What a small helical repressor-like protein asks of an antibody

The surface in question is a patch on a helix-turn-helix transcriptional regulator from bacteria, a member of a broad class of proteins that typically use this fold to grip DNA. The binder covers a short loop, Ser-Leu-Ser, together with the helices on either side of it. The patch is mixed: arginines and acids stand close to small and greasy side chains.

Target sequence: MQQGHAELQARVVLAQNMRLLRAERSLSQEALADLAGLHRTYIGAIERGERNLSIDNVERIAIALGVHITRLFQETQTPEQKP

The binder is an antibody Fv, a heavy variable domain (H:) paired with a light one (L:). Residues are numbered straight along each chain, not by an antibody scheme.

Starting binder: VH: QVQLVQSGAEVKKPGASVKVSCKVSGYTISSLYMHWVRQAPGKGLEWMGGFITSDRKPIYAQKFQGRVTMTEDTSTDTAYMELSSLRSEDTAVYYCATILILSDTRGYLDPWGQGTLVTVSS VL: QSVVTQPPSVSAAPGQKVTISCSGSSSNIKKTRVSWYQQLPGTAPKLLIYDDNKRPSGIPDRFSGSKSGTSATLGITGLQTGDEADYYCGTVDFKKLVRVFGGGTKLTVL

A model of the two together, with the target as the first chain:
């Protein structure tokens, strides 16, 4: 097996999906943290890819966003958000 | 700057359909999420639906589910709203308004089109 | 599911200040960003305030926004006759992904 694809860092995918799902709902990081029962700085660190987090906290975030946990790890085609 | 120019006023009979267009200039339509808002004479703003998710499947207000279709044509940068089975209560000014995809919270609509009056009379 | 309400009208003299309230719920205003729109007679709405309290370029600082709990407030100081318009708050129901407008407030400048 050669390199060249396949590698998705779970923190990067989670961060991207959290930002996207939060934006769709018009939630601030503070609002998402409050809904998930987590601290705002913890949400911020996750969205910057800087935090290793428990599966329980991933589930709390999914519940707060009202999505199935698998949605947090779906790869999306790049949205039209790039310059 | 982004500008939205809508099609002209229409007069329709009950039971007909109307399709209002909204042409985007200054941006490509794929760089924004189009929404539609109507305003009956003397009344407030009523959100009808729009695009918000990256799969570009529109979300419709429950009141209009089954009667409204929102589409976009990327080759002409034009959004469309089609409302079927028109009734006199559908007489209103119909606005397109947009959200830039780069907005962090996507919580506001800017800019707005000039509005399209649709009159439904028996 | 949530209804967002505004007083139907407010009035004040030129040079005075006025506030316009916008009351919602924990599924909208409390958790999501609030925007305010000015609609001058015969024109399309125009964004006045976004993200609760920010002004787009070109909106003077005598317009301000604030939010506390489930309520948001638009403040207008130094009232001018040109401020006579309808004002709408807007928000998002984060559970349903729908946009919600308040019923609108007619401002009269006497």
């Amino acid at each position: 097996m050669q390199q060249g694809h396949a590698e998705l860092q779970a923190r990067v995918v989670l961060a991207q999906n959290m930002r996207l799902l939060r934006a769709e709902r018009s939630l601030s990081q503070e609002a998402l943290a409050d809904l998930a029962g987590l601290h705002r700085t913890y949400i911020g660190a996750i969205e910057r890819g800087e935090r290793n987090l428990s599966i329980d906290n991933v589930e709390r975030i999914a519940i707060a966003l009202g999505v199935h946990i698998t949605r947090l790890f779906q790869e999306t085609q790049t949205p039209e958000q790039k310059p | 700057q982004v500008q939205l120019v809508q099609s002209g006023a229409e007069v329709k009979k009950p039971g007909a359909s109307v399709k209002v267009s909204c042409k985007v200039s200054g941006y490509t339509i794929s760089s924004l999420y189009m929404h539609w808002v109507r305003q009956a004479p003397g009344k407030g703003l009523e959100w009808m639906g729009g695009f918000i998710t990256s799969d570009r499947k529109p979300i419709y207000a429950q009141k209009f589910q089954g009667r409204v279709t929102m589409t976009e044509d990327t080759s002409t940068d034009t959004a469309y709203m089609e409302l079927s089975s028109l009734r006199s209560e559908d007489t209103a000014v119909y606005y397109c308004a947009t959200i830039l995809i780069l907005s962090d919270t996507r919580g506001y609509l800017d800019p707005w089109g000039q509005g399209t009056l649709v009159t439904v009379s028996s | 599911q949530s209804v967002v309400t505004q007083p139907p009208s407010v009035s004040a003299a030129p040079g005075q200040k006025v506030t316009i309230s916008c009351s919602g719920s924990s599924s909208n205003i409390k958790k999501t960003r609030v925007s305010w729109y000015q609609q001058l007679p015969g024109t399309a709405p125009k964004l006045l305030i976004y993200d609760d309290n920010k002004r787009p370029s070109g909106i003077p600082d005598r317009f301000s926004g604030s939010k506390s709990g489930t309520s948001a407030t638009l403040g207008i100081t130094g009232l001018q006759t040109g401020d006579e318009a309808d004002y709408y708050c807007g928000t998002v129901d984060f559970k349903k992904l729908v946009r919600v407008f308040g019923g609108g407030t007619k401002l009269t400048v006497l």

In the starting model, H:Ile52 and H:Thr53 rest against target Glu24, and H:Asp104 forms a salt bridge with target Arg22. The backbone of H:Thr105 hydrogen-bonds to target Ser26. From the light chain, L:Lys31 pairs with target Asp34, L:Arg33 meets target Ser26 backbone to backbone, and L:Phe94 sits among target Arg25, Leu27 and Leu35. Structures and binding outcomes alike come from a structure prediction model and its scoring of the interface; nothing here was measured. Each candidate is compared with the parent, the best design so far.

How does predicted affinity change when H:Gly107 to Asp, in the third heavy loop, is combined with L:Leu97 to Phe, in the third light loop? Predicted affinity falls, and by a lot, so the parent stays. In the parent, H:Gly107 just grazes target Ser26 and L:Leu97 lies against target Arg25. The model finds no trustworthy placement for the candidate, so its new contacts can't be read. Phe is bulkier than Leu and may fit poorly beside Arg25, but the pair can't be separated.

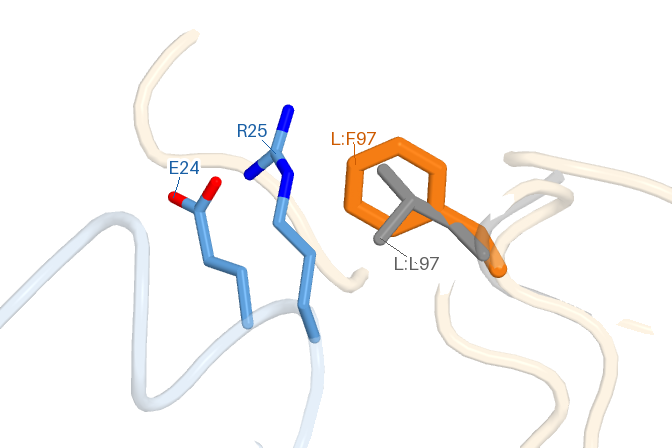
L:Leu97 to Phe near target Glu24 and Arg25, with the old side chain in gray, the new one in orange and the target's residues in blue. Throughout, dashed lines are the polar contacts of just the one model drawn; some don't hold up in repeat predictions, and the text doesn't count them.

Does binding rise after L:Lys31 to Arg and L:Thr32 to Ala, neighbors in the first light loop? Yes, the model expects it to rise, and this candidate becomes the parent. Arg31 keeps everything Lys31 had: contact with target Ala31 and Leu35, and the salt bridge with target Asp34. That fits simple chemistry, since both side chains are positively charged. Ala32 touches target Ser26 more lightly than Thr did, so the contacts alone don't account for the gain.

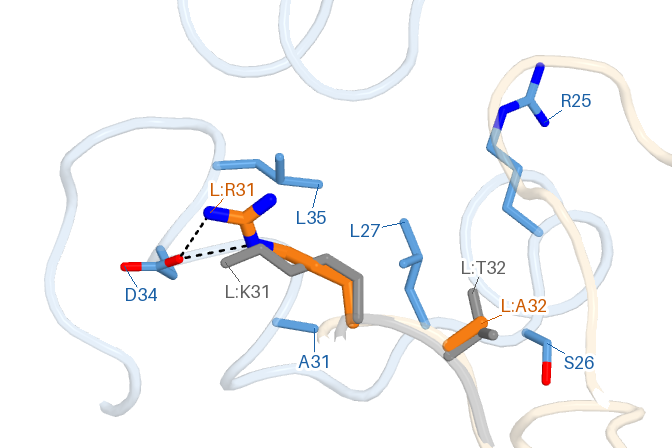
L:Lys31 to Arg and L:Thr32 to Ala, with target Arg25, Ser26, Leu27, Ala31, Asp34 and Leu35.

True or false: with H:Asp104 to Tyr and H:Gly107 to Leu, the binder holds the target less tightly than the parent does? True, by prediction; it binds less tightly, and the parent stays. Tyr104 gains contact with target Arg19, Leu20 and Ala23, and Leu107 reaches Ala23. But the whole pose shifts, and the H:Thr105 backbone hydrogen bond to target Ser26 disappears, as does H:Arg106's contact with Ala23. Tyr also lacks the negative charge that Asp holds near target Arg22, which may be part of the cost.

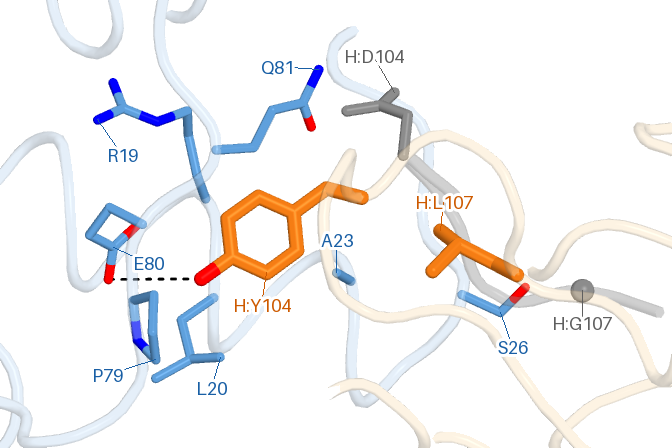
H:Asp104 to Tyr and H:Gly107 to Leu, with target Arg19, Leu20, Ala23, Ser26, Pro79, Glu80 and Gln81.

What happens to binding with H:Ile101 to Thr and H:Arg106 to Trp, both in the third heavy loop? It likely goes down, steeply, and the parent stays. Ile101 leans on target Glu80 in the parent, while Arg106 lies on target Ala23 and forms a salt bridge with Glu80. The candidate has no reliable pose to compare. Trp is a very large side chain, and one plausible reading is that the loop can't accommodate it, though Thr101 may share the blame.

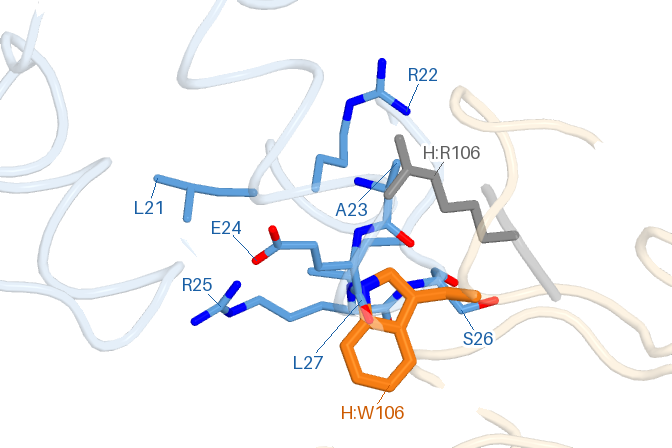
H:Arg106 to Trp laid onto the earlier design's pose, with target residues Leu21 through Leu27.

How do H:Asp104 to Ile, H:Gly107 to Thr and L:Ala32 to His rate together as a modification? Harmful, most likely, and severely so; the parent stays. All three positions make only light contact in the parent: Asp104 with target Arg22 and Ala23, Gly107 with Ser26, and Ala32 with Arg25, Ser26 and Leu27. The model can't place the candidate with any assurance. Ile, like Tyr before it, brings no negative charge to the neighborhood of Arg22, which may contribute.

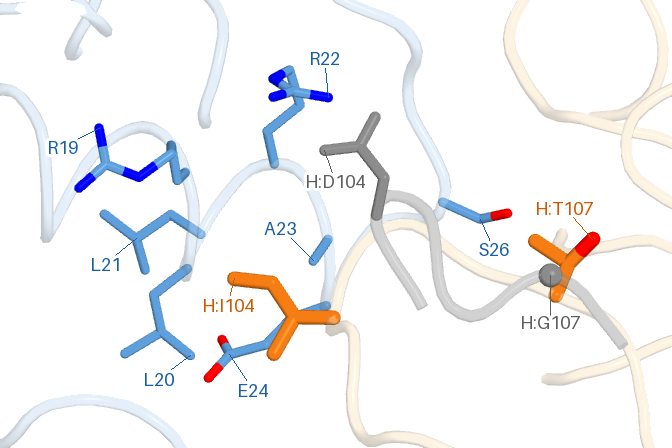
H:Asp104 to Ile and H:Gly107 to Thr laid onto the earlier design's pose, with target Arg19 through Glu24 and Ser26.

How does predicted affinity respond to H:Ile52 to Val, L:Val92 to Pro and L:Leu97 to Met? Predicted affinity falls sharply, and the parent stays. Ile52 rests on target Glu24, Val92 on target Ser26 and Leu97 on target Arg25. With the mutations in place, no dependable pose emerges. Val for Ile is a modest trim, whereas Pro restricts the backbone, so it may disturb the third light loop. That remains a guess among three changes.

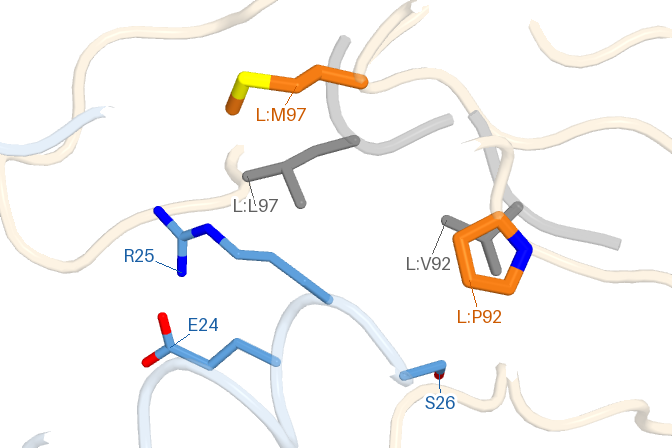
L:Val92 to Pro and L:Leu97 to Met, with target Glu24, Arg25 and Ser26.

Does binding rise after H:Thr53 to Tyr and H:Ser54 to Asp, side by side in the second heavy loop? No, it is predicted to fall, and far. The parent stays. Thr53 sits against target Glu24; Ser54 lies on target Leu20 and hydrogen-bonds to Glu24 through its backbone. The candidate's pose is too uncertain to interpret, but Asp would put a negative charge near the negative Glu24, a likely source of repulsion.

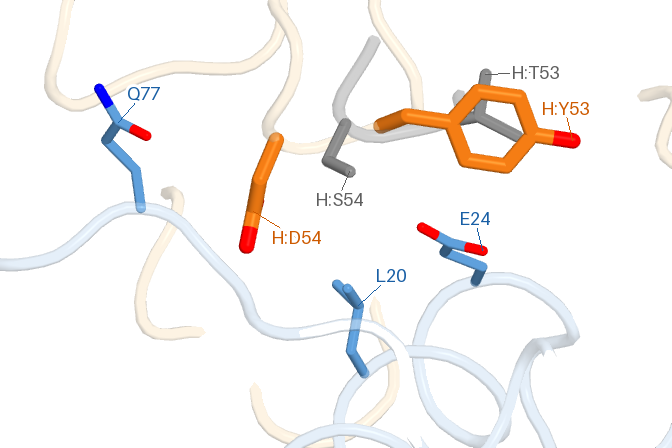
H:Ser54 to Asp and H:Thr53 to Tyr, with target Leu20, Glu24 and Gln77.

True or false: the candidate with H:Ile99 to Val, H:Gly107 to Ser and L:Arg31 to Tyr binds less tightly than the parent? False, according to the model; it binds more tightly and becomes the parent. Residue H:99 has no steady contact with the target before or after, and Ser107 grazes target Ser26 much as Gly did. The visible change is at L:31, where the salt bridge with target Asp34 gives way to contact with Ala31, Asp34 and Leu35. Tyr's broad aromatic ring may suit this partly greasy spot, though the gain belongs to the trio.

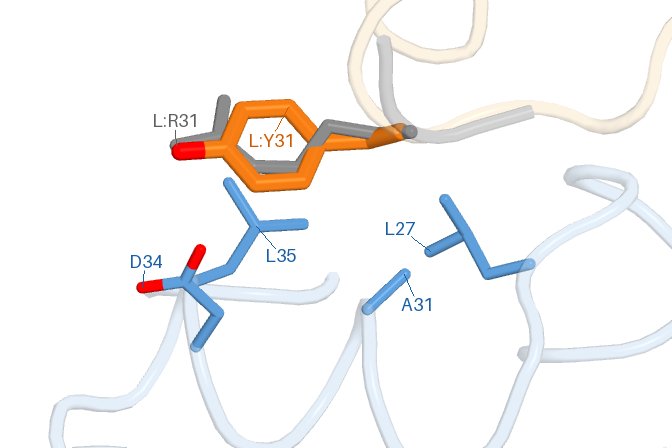
L:Arg31 to Tyr, with target Leu27, Ala31, Asp34 and Leu35.

What happens to binding with H:Lys57 to Glu and H:Arg106 to Gly? It likely goes up, and the candidate becomes the parent. H:57 has no steady contact either way, so its share is unexplained. Gly106 gives up Arg's contact with target Ala23 and merely brushes Ser26. Meanwhile the backbone of H:Ser107 now hydrogen-bonds to target Ser26, and the L:Arg33 side chain hydrogen-bonds to the backbone of target Leu27. Small, flexible Gly may let the loop settle closer to Ser26.

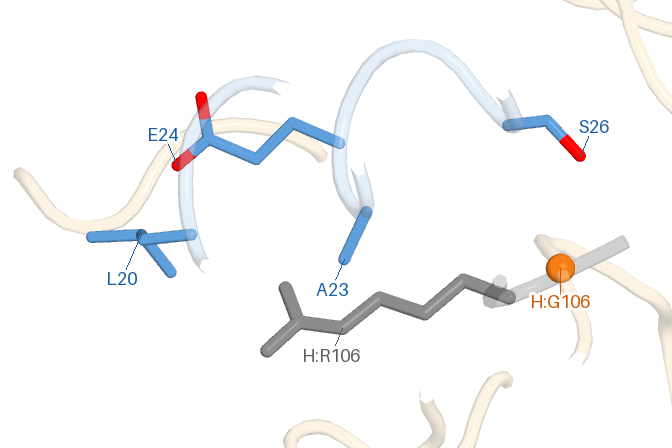
H:Arg106 to Gly, with target Leu20, Ala23, Glu24 and Ser26.

How do H:Ser31 to Lys, in the first heavy loop, and L:Tyr31 to Pro rate as a pair? Harmful, most likely, and by a large margin; the parent stays. Ser31's faint touch on target Glu80 vanishes with Lys. On the light chain, Tyr31's contacts with target Ala31, Asp34 and Leu35 are replaced by contact with Leu27 alone. Pro has no aromatic ring to cover that surface, which probably matters, though the Lys change came along with it.

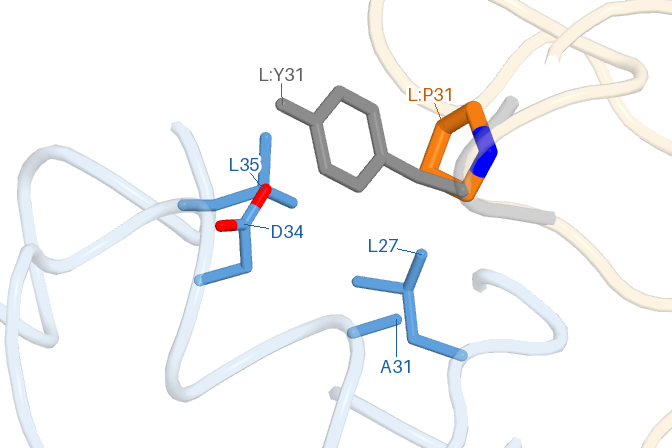
L:Tyr31 to Pro, with target Leu27, Ala31, Asp34 and Leu35.

How does predicted affinity change with H:Thr53 to Asp and L:Arg33 to Leu? Predicted affinity falls heavily, and the parent stays. Asp53 still touches target Glu24, but now as one negative charge beside another. Leu33 keeps the backbone pairing with target Ser26 but loses the side-chain hydrogen bond to the backbone of Leu27, which a hydrocarbon side chain can't make. H:Ser54 also loses its contacts with Leu20 and Glu24, and H:Ser107 its hydrogen bond to Ser26. Repulsion at Glu24 is a reasonable suspect, but not the only one.

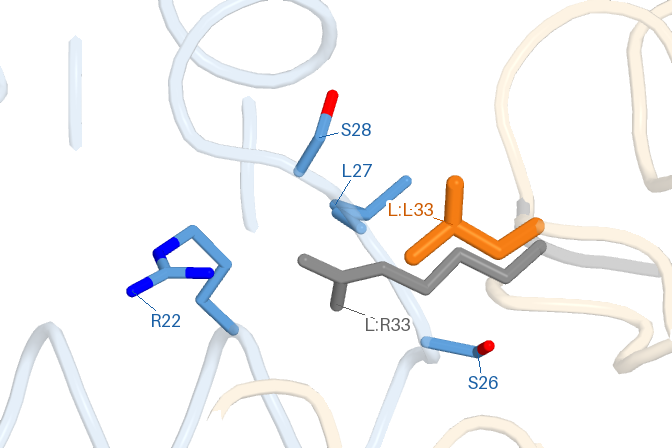
L:Arg33 to Leu, with target Arg22, Ser26, Leu27 and Ser28.

Does binding rise after H:Ser54 to Ala and L:Phe94 to Tyr? No, it is expected to fall by a wide margin, and the parent stays. Both changes look small: Ala drops a hydroxyl, and Tyr adds one to an aromatic ring. Ser54 contacts target Leu20 and Glu24, while Phe94 is nestled against target Arg25, Leu27 and Leu35. No pose can be relied on here. The added polar group may be unwelcome near those two leucines, but Ala54 could equally be at fault.

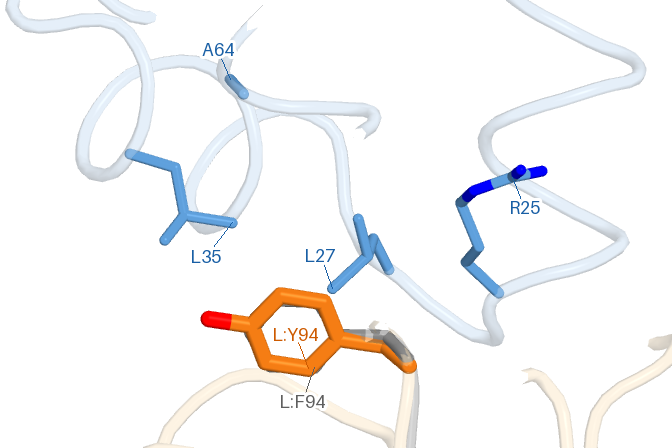
L:Phe94 to Tyr laid onto the earlier design's pose, with target Arg25, Leu27, Leu35 and Ala64.

True or false: H:Ile101 to Arg, H:Ser103 to Val and H:Gly106 to Leu together give a binder that holds on less tightly than the parent? True, the model suggests; it binds less tightly, and the parent stays. Arg101 and Val103 lose the light touches their predecessors had on target Pro79 and Ala23. Leu106 grazes Ala23 instead of Ser26. L:Leu97 picks up contact with target Glu24, but the hydrogen bonds from H:Ser107 to Ser26 and from L:Arg33 to Leu27 are gone. Leu's extra bulk over Gly may disturb the loop.

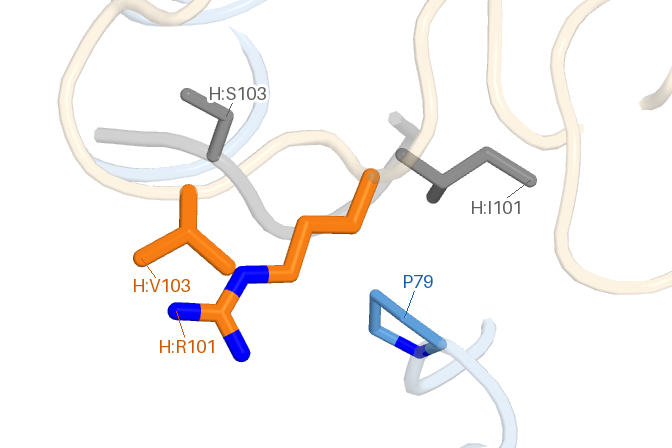
H:Ile101 to Arg and H:Ser103 to Val, with target Pro79.

What happens to binding with H:Ser103 to Thr and L:Leu97 to Lys? It likely goes down, and the parent stays. Thr103 loses the slight contact with target Ala23. Lys97 still lies against target Arg25, but now two positive charges sit close together, and that repulsion is the likeliest reason for a loss.

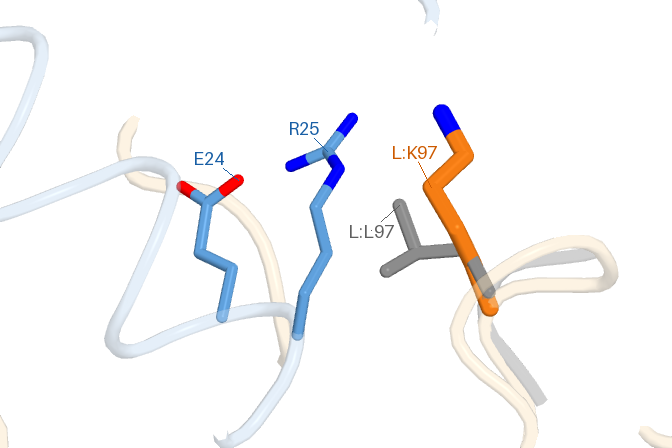
L:Leu97 to Lys, with target Glu24 and Arg25.

How do H:Ser103 to Leu and L:Leu97 to Glu rate as a modification? Harmful, most likely, and strongly; the parent stays. On charge alone, an acid next to target Arg25 sounds attractive, yet the model no longer offers a convincing pose. With Ser103's touch on target Ala23 also altered, the contacts don't say which change does the damage.

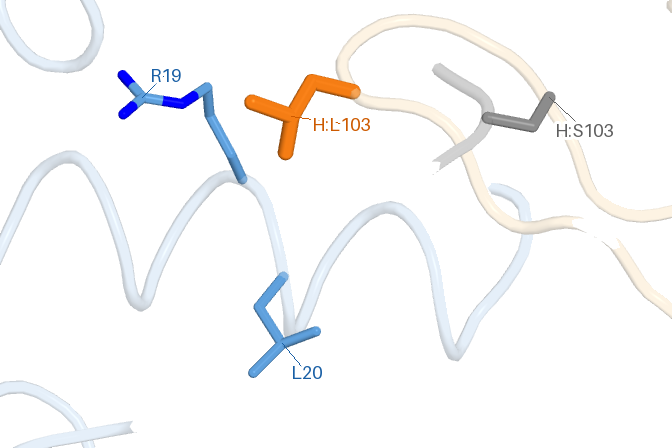
H:Ser103 to Leu laid onto the earlier design's pose, with target Arg19 and Leu20.

How does predicted affinity change with H:Ser30 to Lys and L:Tyr31 to Asn? Predicted affinity falls, and the parent stays. Lys30 loses the light contact Ser had with target Glu80. Asn31 reaches only target Leu35, where Tyr also covered Ala31 and Asp34. Asn is smaller and has no ring, which probably explains the lost coverage.

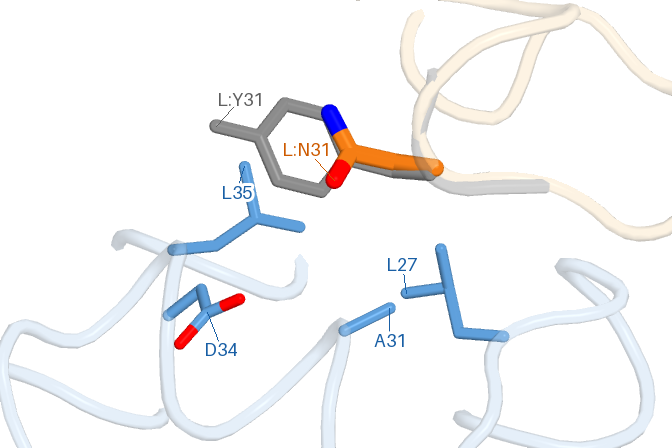
L:Tyr31 to Asn, with target Leu27, Ala31, Asp34 and Leu35.

Does binding rise after H:Ser103 to Asn and L:Arg99 to Trp? Yes, it is predicted to rise, and the candidate becomes the parent. Asn103 keeps the light touch on target Ala23, and L:99 has no steady contact before or after. The new feature lies elsewhere: the H:Ser54 side chain now hydrogen-bonds to target Glu24. Neither mutation's own contacts explain the gain.

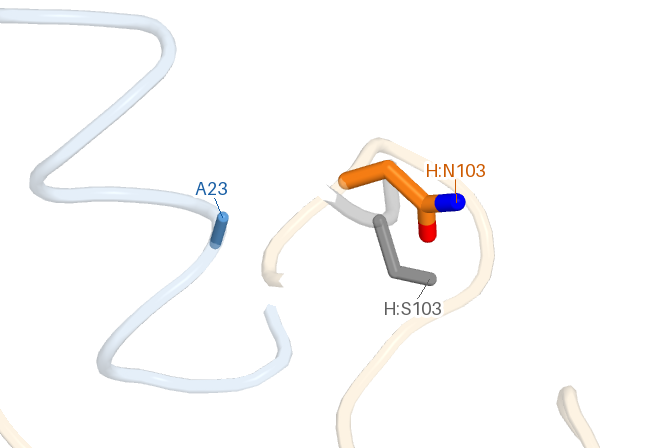
H:Ser103 to Asn, with target Ala23.

That last candidate is the best design overall, predicted to bind far better than the starting one. It carries H:Lys57 to Glu, H:Ile99 to Val, H:Ser103 to Asn, H:Arg106 to Gly, H:Gly107 to Ser, L:Lys31 to Tyr, L:Thr32 to Ala and L:Arg99 to Trp.

Final binder: VH: QVQLVQSGAEVKKPGASVKVSCKVSGYTISSLYMHWVRQAPGKGLEWMGGFITSDREPIYAQKFQGRVTMTEDTSTDTAYMELSSLRSEDTAVYYCATVLILNDTGSYLDPWGQGTLVTVSS VL: QSVVTQPPSVSAAPGQKVTISCSGSSSNIKYARVSWYQQLPGTAPKLLIYDDNKRPSGIPDRFSGSKSGTSATLGITGLQTGDEADYYCGTVDFKKLVWVFGGGTKLTVL

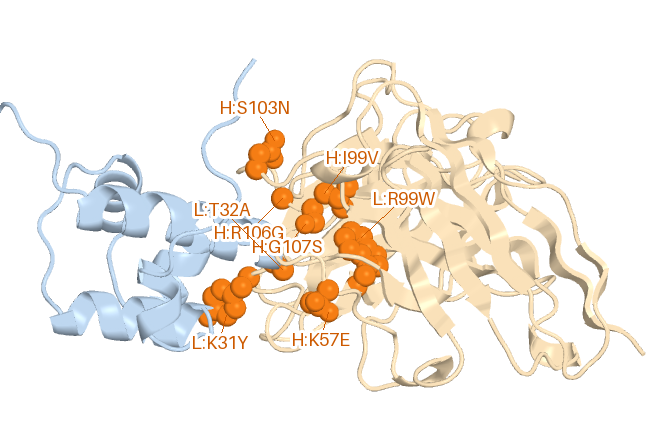
The whole final complex, target in pale blue and binder in pale orange, with the side chains that differ from the start shown as orange spheres.

So what does this target seem to want? The predictions favor an aromatic Tyr at L:31, spread over target Ala31, Asp34 and Leu35; Arg also does well there, while Pro and Asn fall short in combination with other changes. They favor keeping Phe at L:94 and Leu at L:97: every replacement tried at either position sits in a losing candidate, with Lys97 facing the like charge of Arg25. L:Arg33 earns its place through hydrogen bonds to the Ser26 and Leu27 stretch.

On the heavy chain, the predictions favor small side chains at H:53 and H:54 beside target Glu24, and advise against adding acids there. An acid at H:104 suits target Arg22. Gly at H:106 and Ser at H:107 go with a backbone hydrogen bond to Ser26, and larger residues at 106 look risky. At H:103, Asn appears in a winner, while Val, Thr and Leu do not. Most of these mutations were tested in company, so each lesson is a lead to check one change at a time, and whether any of these designs truly binds is still unknown.